# Design review: a minibinder for nucleoside diphosphate kinase

The target is nucleoside diphosphate kinase.

Target sequence: MDRTFIMIKPDGIQRGLVGEIIHRFEMRGMKIVALKLMKISEELAQKHYAEHVGKKFFPTLLKYITSAPVIVAIIEGLDAVQQVRKMVGSTLPSEAAVGTIRHDYGQELPLNVIHASDSHSSAEREIGLYFDDDEILEYELDEYKWVFSFQDD

Starting binder sequence: GEEDEEESGAARIMRLARRIFRELVEELLEERVEESGEEPSEEQLEEFRREAERIAREILANL

Predicted structure:
Amino acid sequence: MDRTFIMIKPDGIQRGLVGEIIHRFEMRGMKIVALKLMKISEELAQKHYAEHVGKKFFPTLLKYITSAPVIVAIIEGLDAVQQVRKMVGSTLPSEAAVGTIRHDYGQELPLNVIHASDSHSSAEREIGLYFDDDEILEYELDEYKWVFSFQDD
Amino acid sequence: GEEDEEESGAARIMRLARRIFRELVEELLEERVEESGEEPSEEQLEEFRREAERIAREILANL
């Protein structure tokens, strides 16, 4: 089992896509181990996007991401980092495969609805930035016996 | 730009997102032109812009 970070961006919330996106992860048999609606502070945005501080576009990014709420979550599943990125789809909505979030709900918007961590190291970093340990919950899903193969015999 | 109380939250979000893309493309294009060391032809400038747009989309996807 593996964990990844997602963020439903302000445009995804304005389009009313939160429930649909979360439902897709659940239907895939993935577990939500943290989830919150939050407004990102300037300090947090500067940490998350530290590699872009000083770039020409950064002040506008800061305005965009801090002026409206986002949904952040931790999704757990087999190879979650790669599988969630596959579900999200290509960076360009017109090139994203049919059935991905970006193909199904993206048109021309440059920031395209949802962020998902691009590597295991990025996932660990982003989880640590957005969630405290007590916001990440350990629990069992009864439906896992229908989703996973057990190694009993 | 300027906060307009009559602009919807969705319209403001869209406007800011488009501005991010434009500013990122402009910055990448300026860097590419500077790296070339010479004044580019119109054909070279078009190629640099297409390259900048491809890179900008990749960067935005990881934001």
């Amino acid at each position: 089992m593996d964990r990844t970070f997602i963020m439903i961006k302000p445009d995804g919330i304005q389009r009313g896509l939160v429930g649909e996106i979360i439902h897709r992860f659940e239907m895939r048999g993935m577990k939500i181990v943290a989830l919150k609606l939050m407004k990102i502070s300037e300090e947090l945005a500067q940490k998350h996007y530290a590699e872009h501080v000083g770039k020409k576009f950064f002040p506008t990014l800061l305005k965009y991401i801090t002026s409206a709420p986002v949904i952040v979550a931790i999704i757990e599943g087999l190879d979650a980092v790669q599988q969630v990125r596959k579900m999200v789809g290509s960076t360009l909505p017109s090139e994203a495969a049919v059935g991905t979030i970006r193909h199904d709900y993206g048109q021309e918007l440059p920031l395209n609805v949802i962020h998902a961590s691009d590597s295991h190291s990025s996932a660990e970093r982003e989880i640590g930035l957005y969630f405290d340990d007590d916001e990440i919950l350990e629990y069992e899903l009864d439906e896992y016996k229908w989703v996973f193969s057990f190694q009993d015999d | 730009g300027e906060e307009d109380e009559e602009e919807s939250g969705a319209a403001r979000i869209m406007r800011l997102a488009r501005r991010i893309f434009r500013e990122l493309v402009e910055e990448l294009l300026e860097e590419r032109v500077e790296e070339s060391g010479e004044e580019p032809s119109e054909e070279q400038l078009e190629e640099f812009r297409r390259e900048a747009e491809r890179i900008a989309r990749e960067i935005l996807a990881n934001l």

All structures and outcomes here are a model's predictions, unverified by experiment.

## The C-terminus and the first helix's nonpolar face

The first mutant of the binder, Leu63→Arg, is predicted to be very harmful relative to the starting design, which serves as the template until a mutant improves on it. The terminal leucine nestles among the target's Tyr49, His52, Leu61 and Leu111, its backbone hydrogen-bonded to Tyr49. With arginine, no reliable complex emerges, probably because this largely nonpolar pocket suits a long, charged side chain poorly.

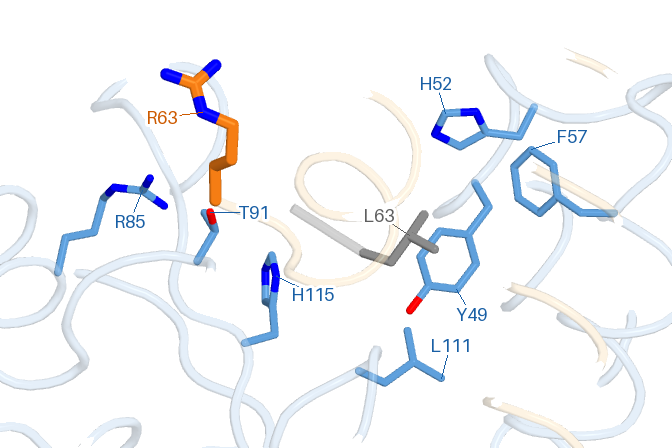
Leu63→Arg overlaid on the template's pose, with the old side chain gray, the new one orange, and target residues including Tyr49, His52 and Leu111 blue. The close-ups each come from a single predicted structure, whose polar contacts are dashed; a bond that most other predictions lack is treated as absent in the text.

Together, Ile13→His, Ile20→Asn and Ala61→Glu are computed to be strongly unfavorable. In the template's first helix, Ile13 and Ile20 cover a target surface running from Pro10 through Tyr64 to Phe57, while Ala61, in its second helix, meets target Thr91. The mutant cannot be placed with confidence. Lost hydrophobic packing is a plausible cause, though no single mutation can be blamed.

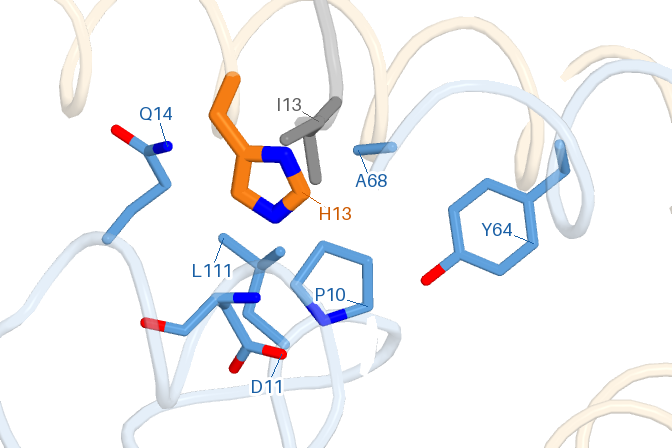
Ile13→His beside target Pro10, Asp11, Gln14 and Tyr64.

Combining Arg18→Phe, Leu24→Met and Leu63→Asn is expected to hurt badly. Binder Arg18 only grazes target Pro110, and binder Leu24 rests on target Phe57. The mutant's binding mode is uncertain; a polar asparagine in the terminal leucine's pocket is one suspect.

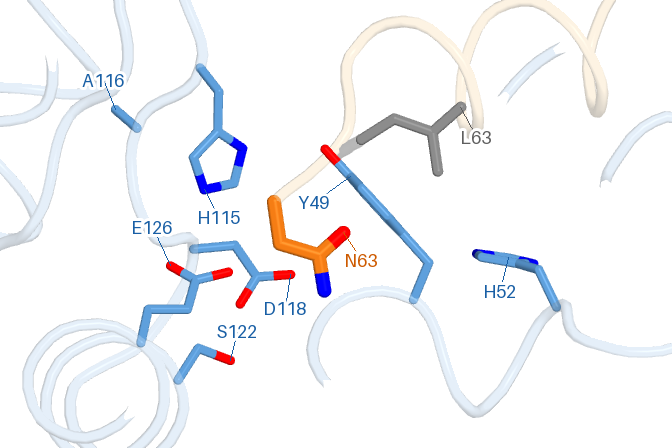
Leu63→Asn overlaid on the template's pose, near target Tyr49, His52 and His115.

Ala17→Asp alone is predicted to be very harmful. This first-helix alanine lies against the target's Pro110 and Leu111, and the mutant finds no convincing position. Burying a short carboxylate beside nonpolar residues likely strips its water without compensation.

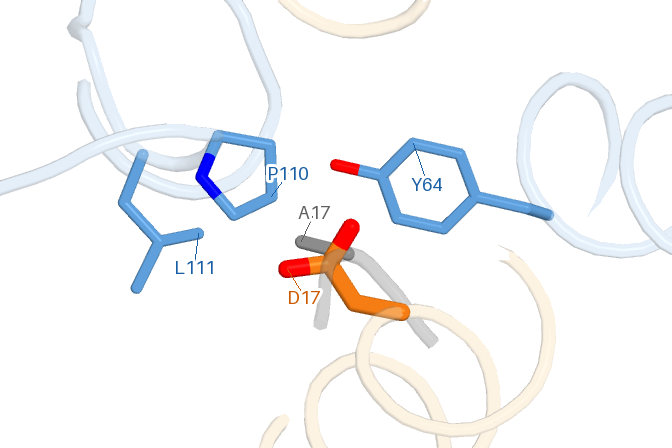
Ala17→Asp with target Tyr64, Pro110 and Leu111.

The mutant carrying Leu16→Ala, Ala61→Tyr and Leu63→Tyr is computed to be highly unfavorable. It trims a leucine that leans on target Lys63 and Tyr64, and adds bulky rings near target Thr91 and the Tyr49 pocket. Lost packing and crowding could both contribute, but there is no dependable structure to check.

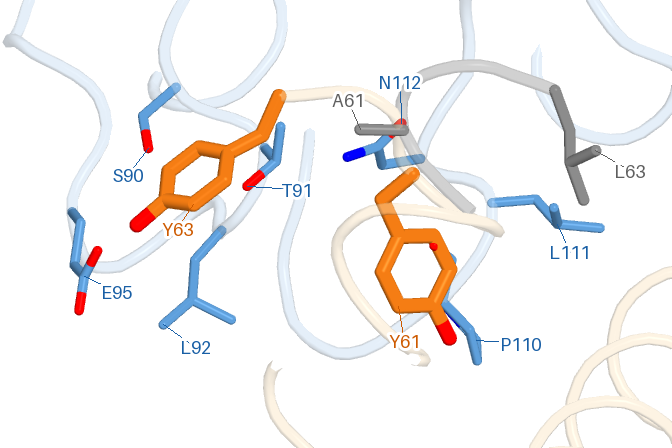
Leu63→Tyr and Ala61→Tyr overlaid on the template's pose, near target Thr91, Leu92, Pro110 and Leu111.

Arg19→Glu is predicted to be harmless, with no gain, so the template stays. Either side chain touches target Thr60 from the first helix, suggesting that charge matters little here.

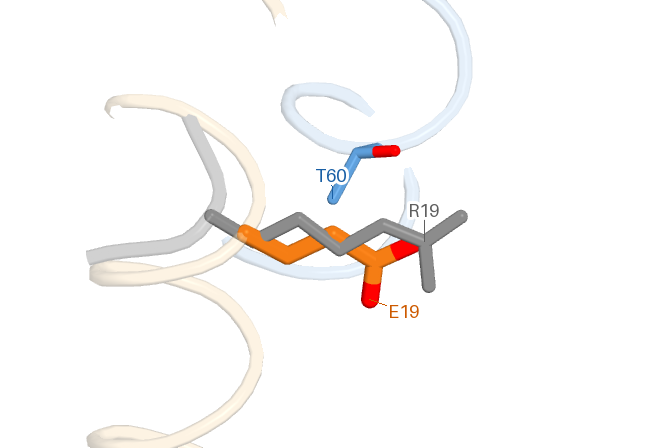
Arg19→Glu next to target Thr60.

Ala17→Gln is expected to help, and this mutant becomes the template. Glutamine gives up alanine's contact with target Pro110, keeps Leu111, and hydrogen-bonds to the target's Asp11 and Tyr64. Longer than aspartate, neutral and able to donate hydrogen bonds, it can apparently satisfy polar partners that the acid cannot. Elsewhere, binder Glu58 now meets target Thr91, and binder Asn62 hydrogen-bonds to target Arg85.

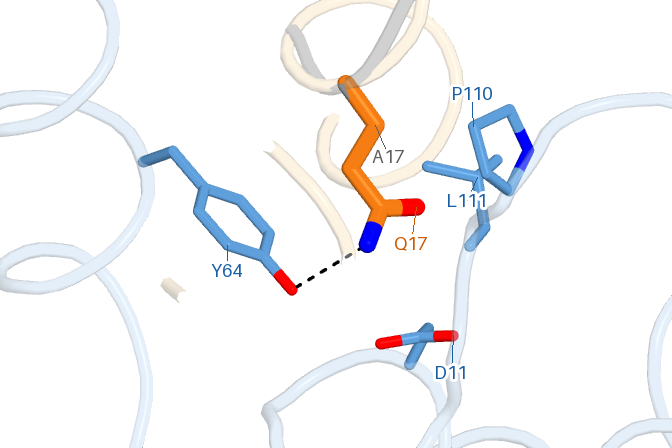
Ala17→Gln among target Asp11, Tyr64, Pro110 and Leu111.

## Around the target's Phe57, Thr60 and Pro110

Phe21→Arg, Glu27→Gln and Leu63→Met are jointly computed to be unfavorable. Binder Phe21 lies on target Pro110, whereas arginine merely brushes target Leu109. The new glutamine preserves a hydrogen bond to the backbone of target Lys56, and methionine trades target His52 for Phe57. Binder Leu60 also leaves target Pro110, so poorer coverage of that proline may contribute.

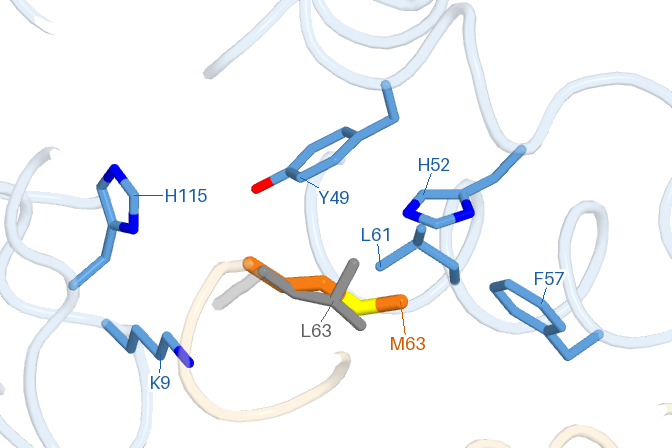
Leu63→Met amid target Tyr49, His52, Phe57 and Leu61.

A mutant with Arg18→Tyr, Glu23→Lys and Leu60→Met is predicted to be severely harmful. In the template, Arg18 has no lasting partner, Glu23 hydrogen-bonds to target Thr60, and Leu60 contacts target Pro110 and Lys9. The mutant has no trustworthy placement, leaving the individual effects unresolved.

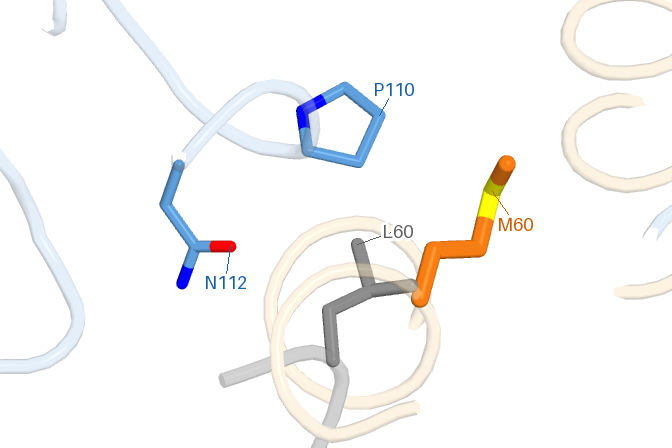
Leu60→Met near target Pro110 and Asn112.

On its own, Glu23→Leu is expected to hurt greatly. The glutamate lies along target Phe57 while hydrogen-bonding to Thr60, and with leucine the model settles on no clear complex. Leucine could offer packing but no side-chain hydrogen bond, which suggests that the polar tip matters.

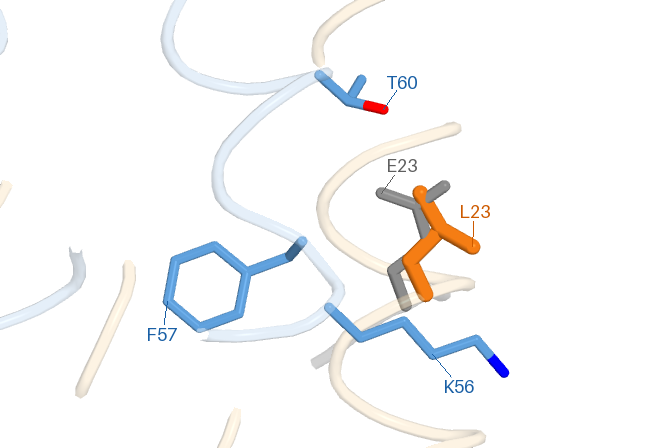
Glu23→Leu facing target Lys56, Phe57 and Thr60.

The first-helix mutations Arg12→Asn, Arg19→Met and Phe21→Leu are together predicted to be harmful. Binder position 12 still skims target Ser67 and position 19 still meets target Thr60, but leucine loses the phenylalanine's contact with target Pro110. Binder Ile13 also parts from target Pro10, Asp11 and Gln14, so the helix may be less well seated.

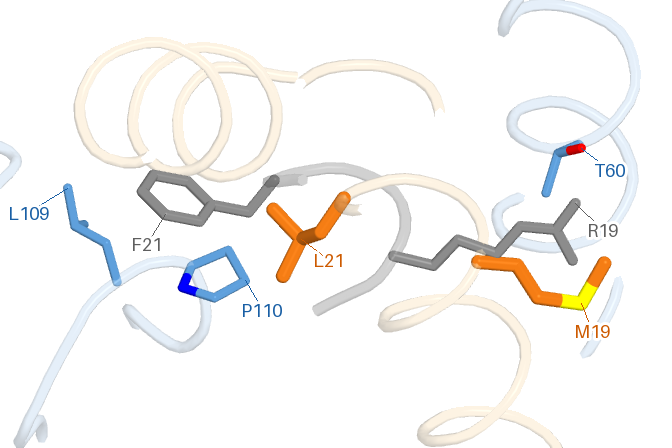
Arg19→Met and Phe21→Leu with target Thr60, Leu109 and Pro110.

Introducing Ala10→Leu, Glu23→Lys and Arg57→Ala is computed to be unfavorable. The new leucine gains packing against target Asp11, Gln14 and Arg15, and binder position 57 switches from target Leu92 to Leu109. Lysine keeps target Phe57 but drops the hydrogen bond to Thr60, a possible cause that fits the other mutants at binder position 23.

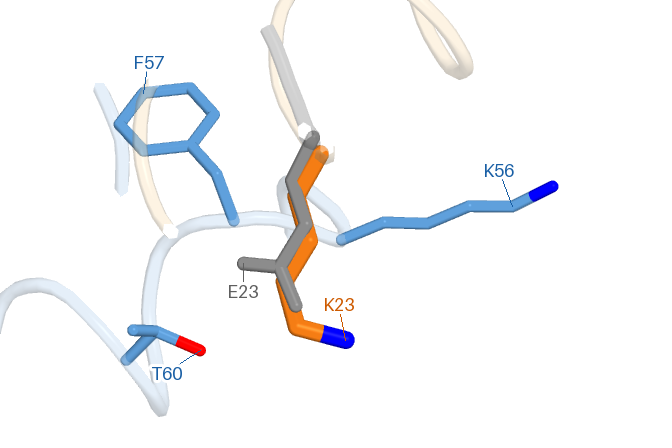
Glu23→Lys beside target Lys56, Phe57 and Thr60.

## The Tyr49 pocket and the Pro10 and Leu92 patches on the target

Leu63→Phe is expected to hurt. The ring retains leucine's pocket contacts and adds target Phe57, yet binder Glu58 and Asn62 lose their respective target partners, Thr91 and Arg85. The larger side chain may fit only by displacing the end of the second helix.

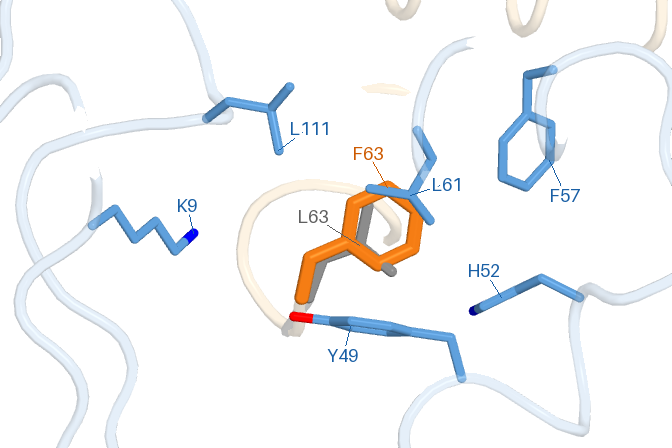
Leu63→Phe among target Tyr49, His52, Phe57 and Leu61.

Ile13→Val is computed to be neutral and is not carried forward. Valine still reaches target Pro10, Asp11 and Tyr64. It loses target Gln14, which instead hydrogen-bonds to the backbone of binder Ala10, and binder Arg57 slips off target Leu92. A smaller branched hydrophobe seems sufficient.

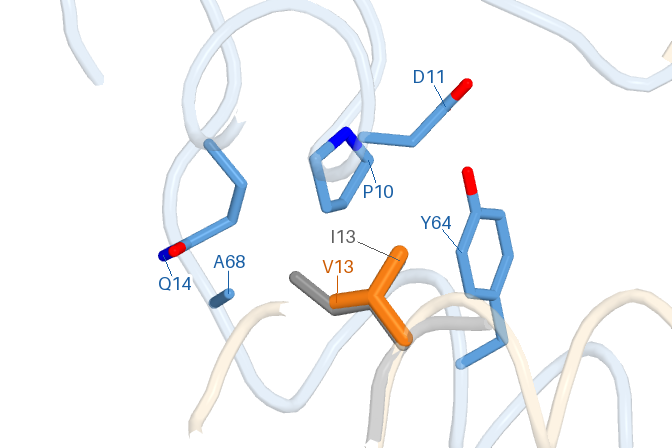
Ile13→Val with target Pro10, Asp11, Gln14 and Tyr64.

In the second helix, Arg57→Tyr is predicted to be harmless, leaving the template unchanged. Tyrosine keeps target Leu92 and adds Leu109. Binder Arg18 gains a salt bridge to target Glu108, while binder Glu58 loses target Thr91. The added contacts bring no evident net benefit.

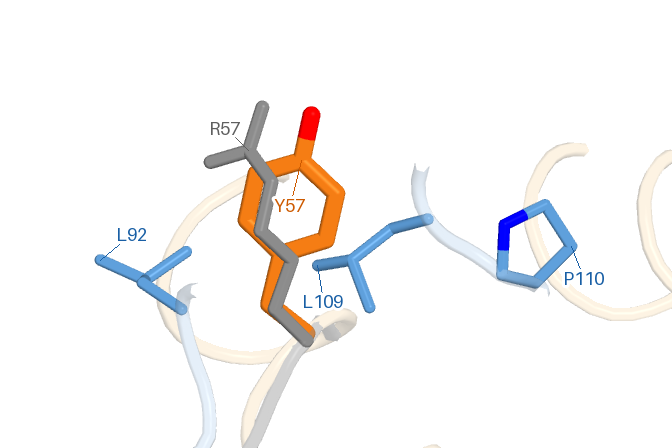
Arg57→Tyr near target Leu92, Leu109 and Pro110.

## The charged rim

Leu24→Ser, Glu38→Gly and Asn62→Glu are together predicted to be helpful, and all enter the template. Serine still touches target Phe57, and binder loop position 38 has no stable contact before or after. Glutamate turns the hydrogen bond with target Arg85 into a salt bridge, albeit close to the target's like-charged Asp118. That bridge may explain the gain, but it is not tested alone, and binder Glu23 and Ile59 also pick up contacts with target Lys56 and Phe57, respectively.

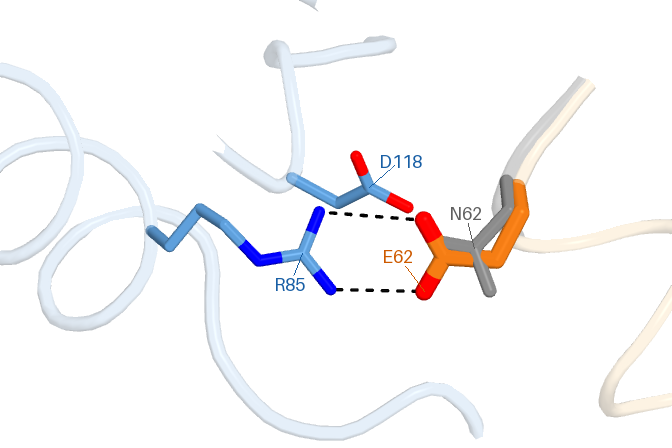
Asn62→Glu with target Arg85 and Asp118.

The combination of Glu27→Gln, Glu39→Thr and Ile59→Glu is computed to be favorable and becomes the template. Binder Glu59 keeps isoleucine's contact with target Phe57 and adds a salt bridge to target Lys55. Binder Gln27 leaves that lysine but still bonds to the backbone of target Lys56, while loop position 39 remains unengaged. The binder's Gln17 and Ile20 also gain interactions with target Leu111. The salt bridge is a reasonable but unproven explanation, especially as Glu27→Gln also appears in an unfavorable mutant.

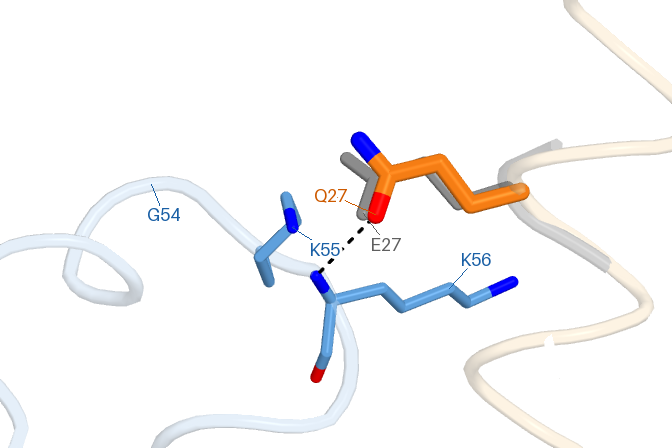
Glu27→Gln alongside target Gly54, Lys55 and Lys56.

Arg19→Glu, Glu26→Asp and Glu34→Ala together are expected to make little difference and are not adopted. Binder position 19 keeps target Thr60 and no longer holds a positive charge near target Lys63. The shorter aspartate loses the salt bridge to target Lys56, and binder position 34 has no regular partner either way. The effects may cancel, or each may be small.

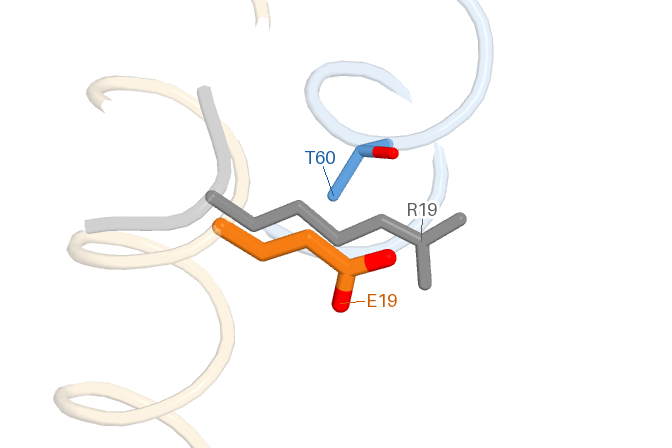
Arg19→Glu beside target Thr60.

## The interface as a whole

The best design carries Ala17→Gln, Leu24→Ser, Glu27→Gln, Glu38→Gly, Glu39→Thr, Ile59→Glu and Asn62→Glu, and is computed to be far more favorable than the start, with a confidently modelled interface.

Final binder sequence: GEEDEEESGAARIMRLQRRIFRESVEQLLEERVEESGGTPSEEQLEEFRREAERIAREELAEL

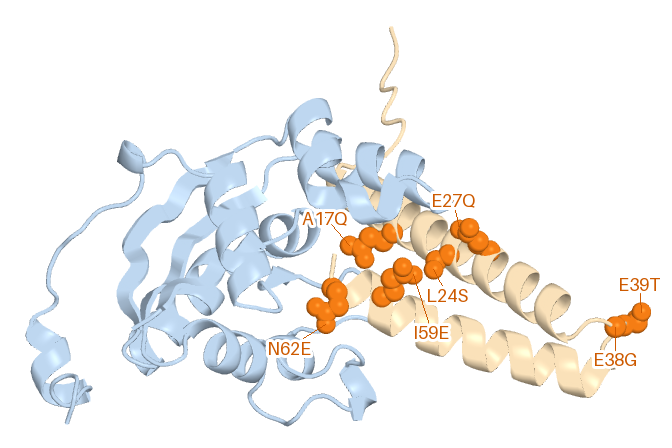
The final complex, with the target pale blue, the binder pale orange and side chains that differ from the start as orange spheres.

The predictions favor a nonpolar core. The binder's Ile13 (or valine), Leu16 and Ile20 surround target Tyr64, while its Phe21 and Leu60 cover target Pro110, although most evidence for these positions comes from combined mutations. At binder position 63, leucine suits the target's Tyr49 pocket better than arginine or phenylalanine.

Beside that core, they favor well-placed polar groups: glutamine at binder position 17, the only mutation to help in isolation, reaching target Asp11 and Tyr64, and glutamate at position 23 bonding to target Thr60. At the rim, binder glutamates 26, 59 and 62 pair with target Lys56, Lys55 and Arg85, respectively, though their separate contributions are unknown. Binder positions 19 and 57 tolerate glutamate and tyrosine, respectively.

The predictions argue against aspartate at binder position 17, replacing the glutamate at 23, and charge or extra bulk at 63. Less certainly, they discourage polar residues at 13 and 20, losing the aromatic ring at 21, and enlarging the alanine at 61.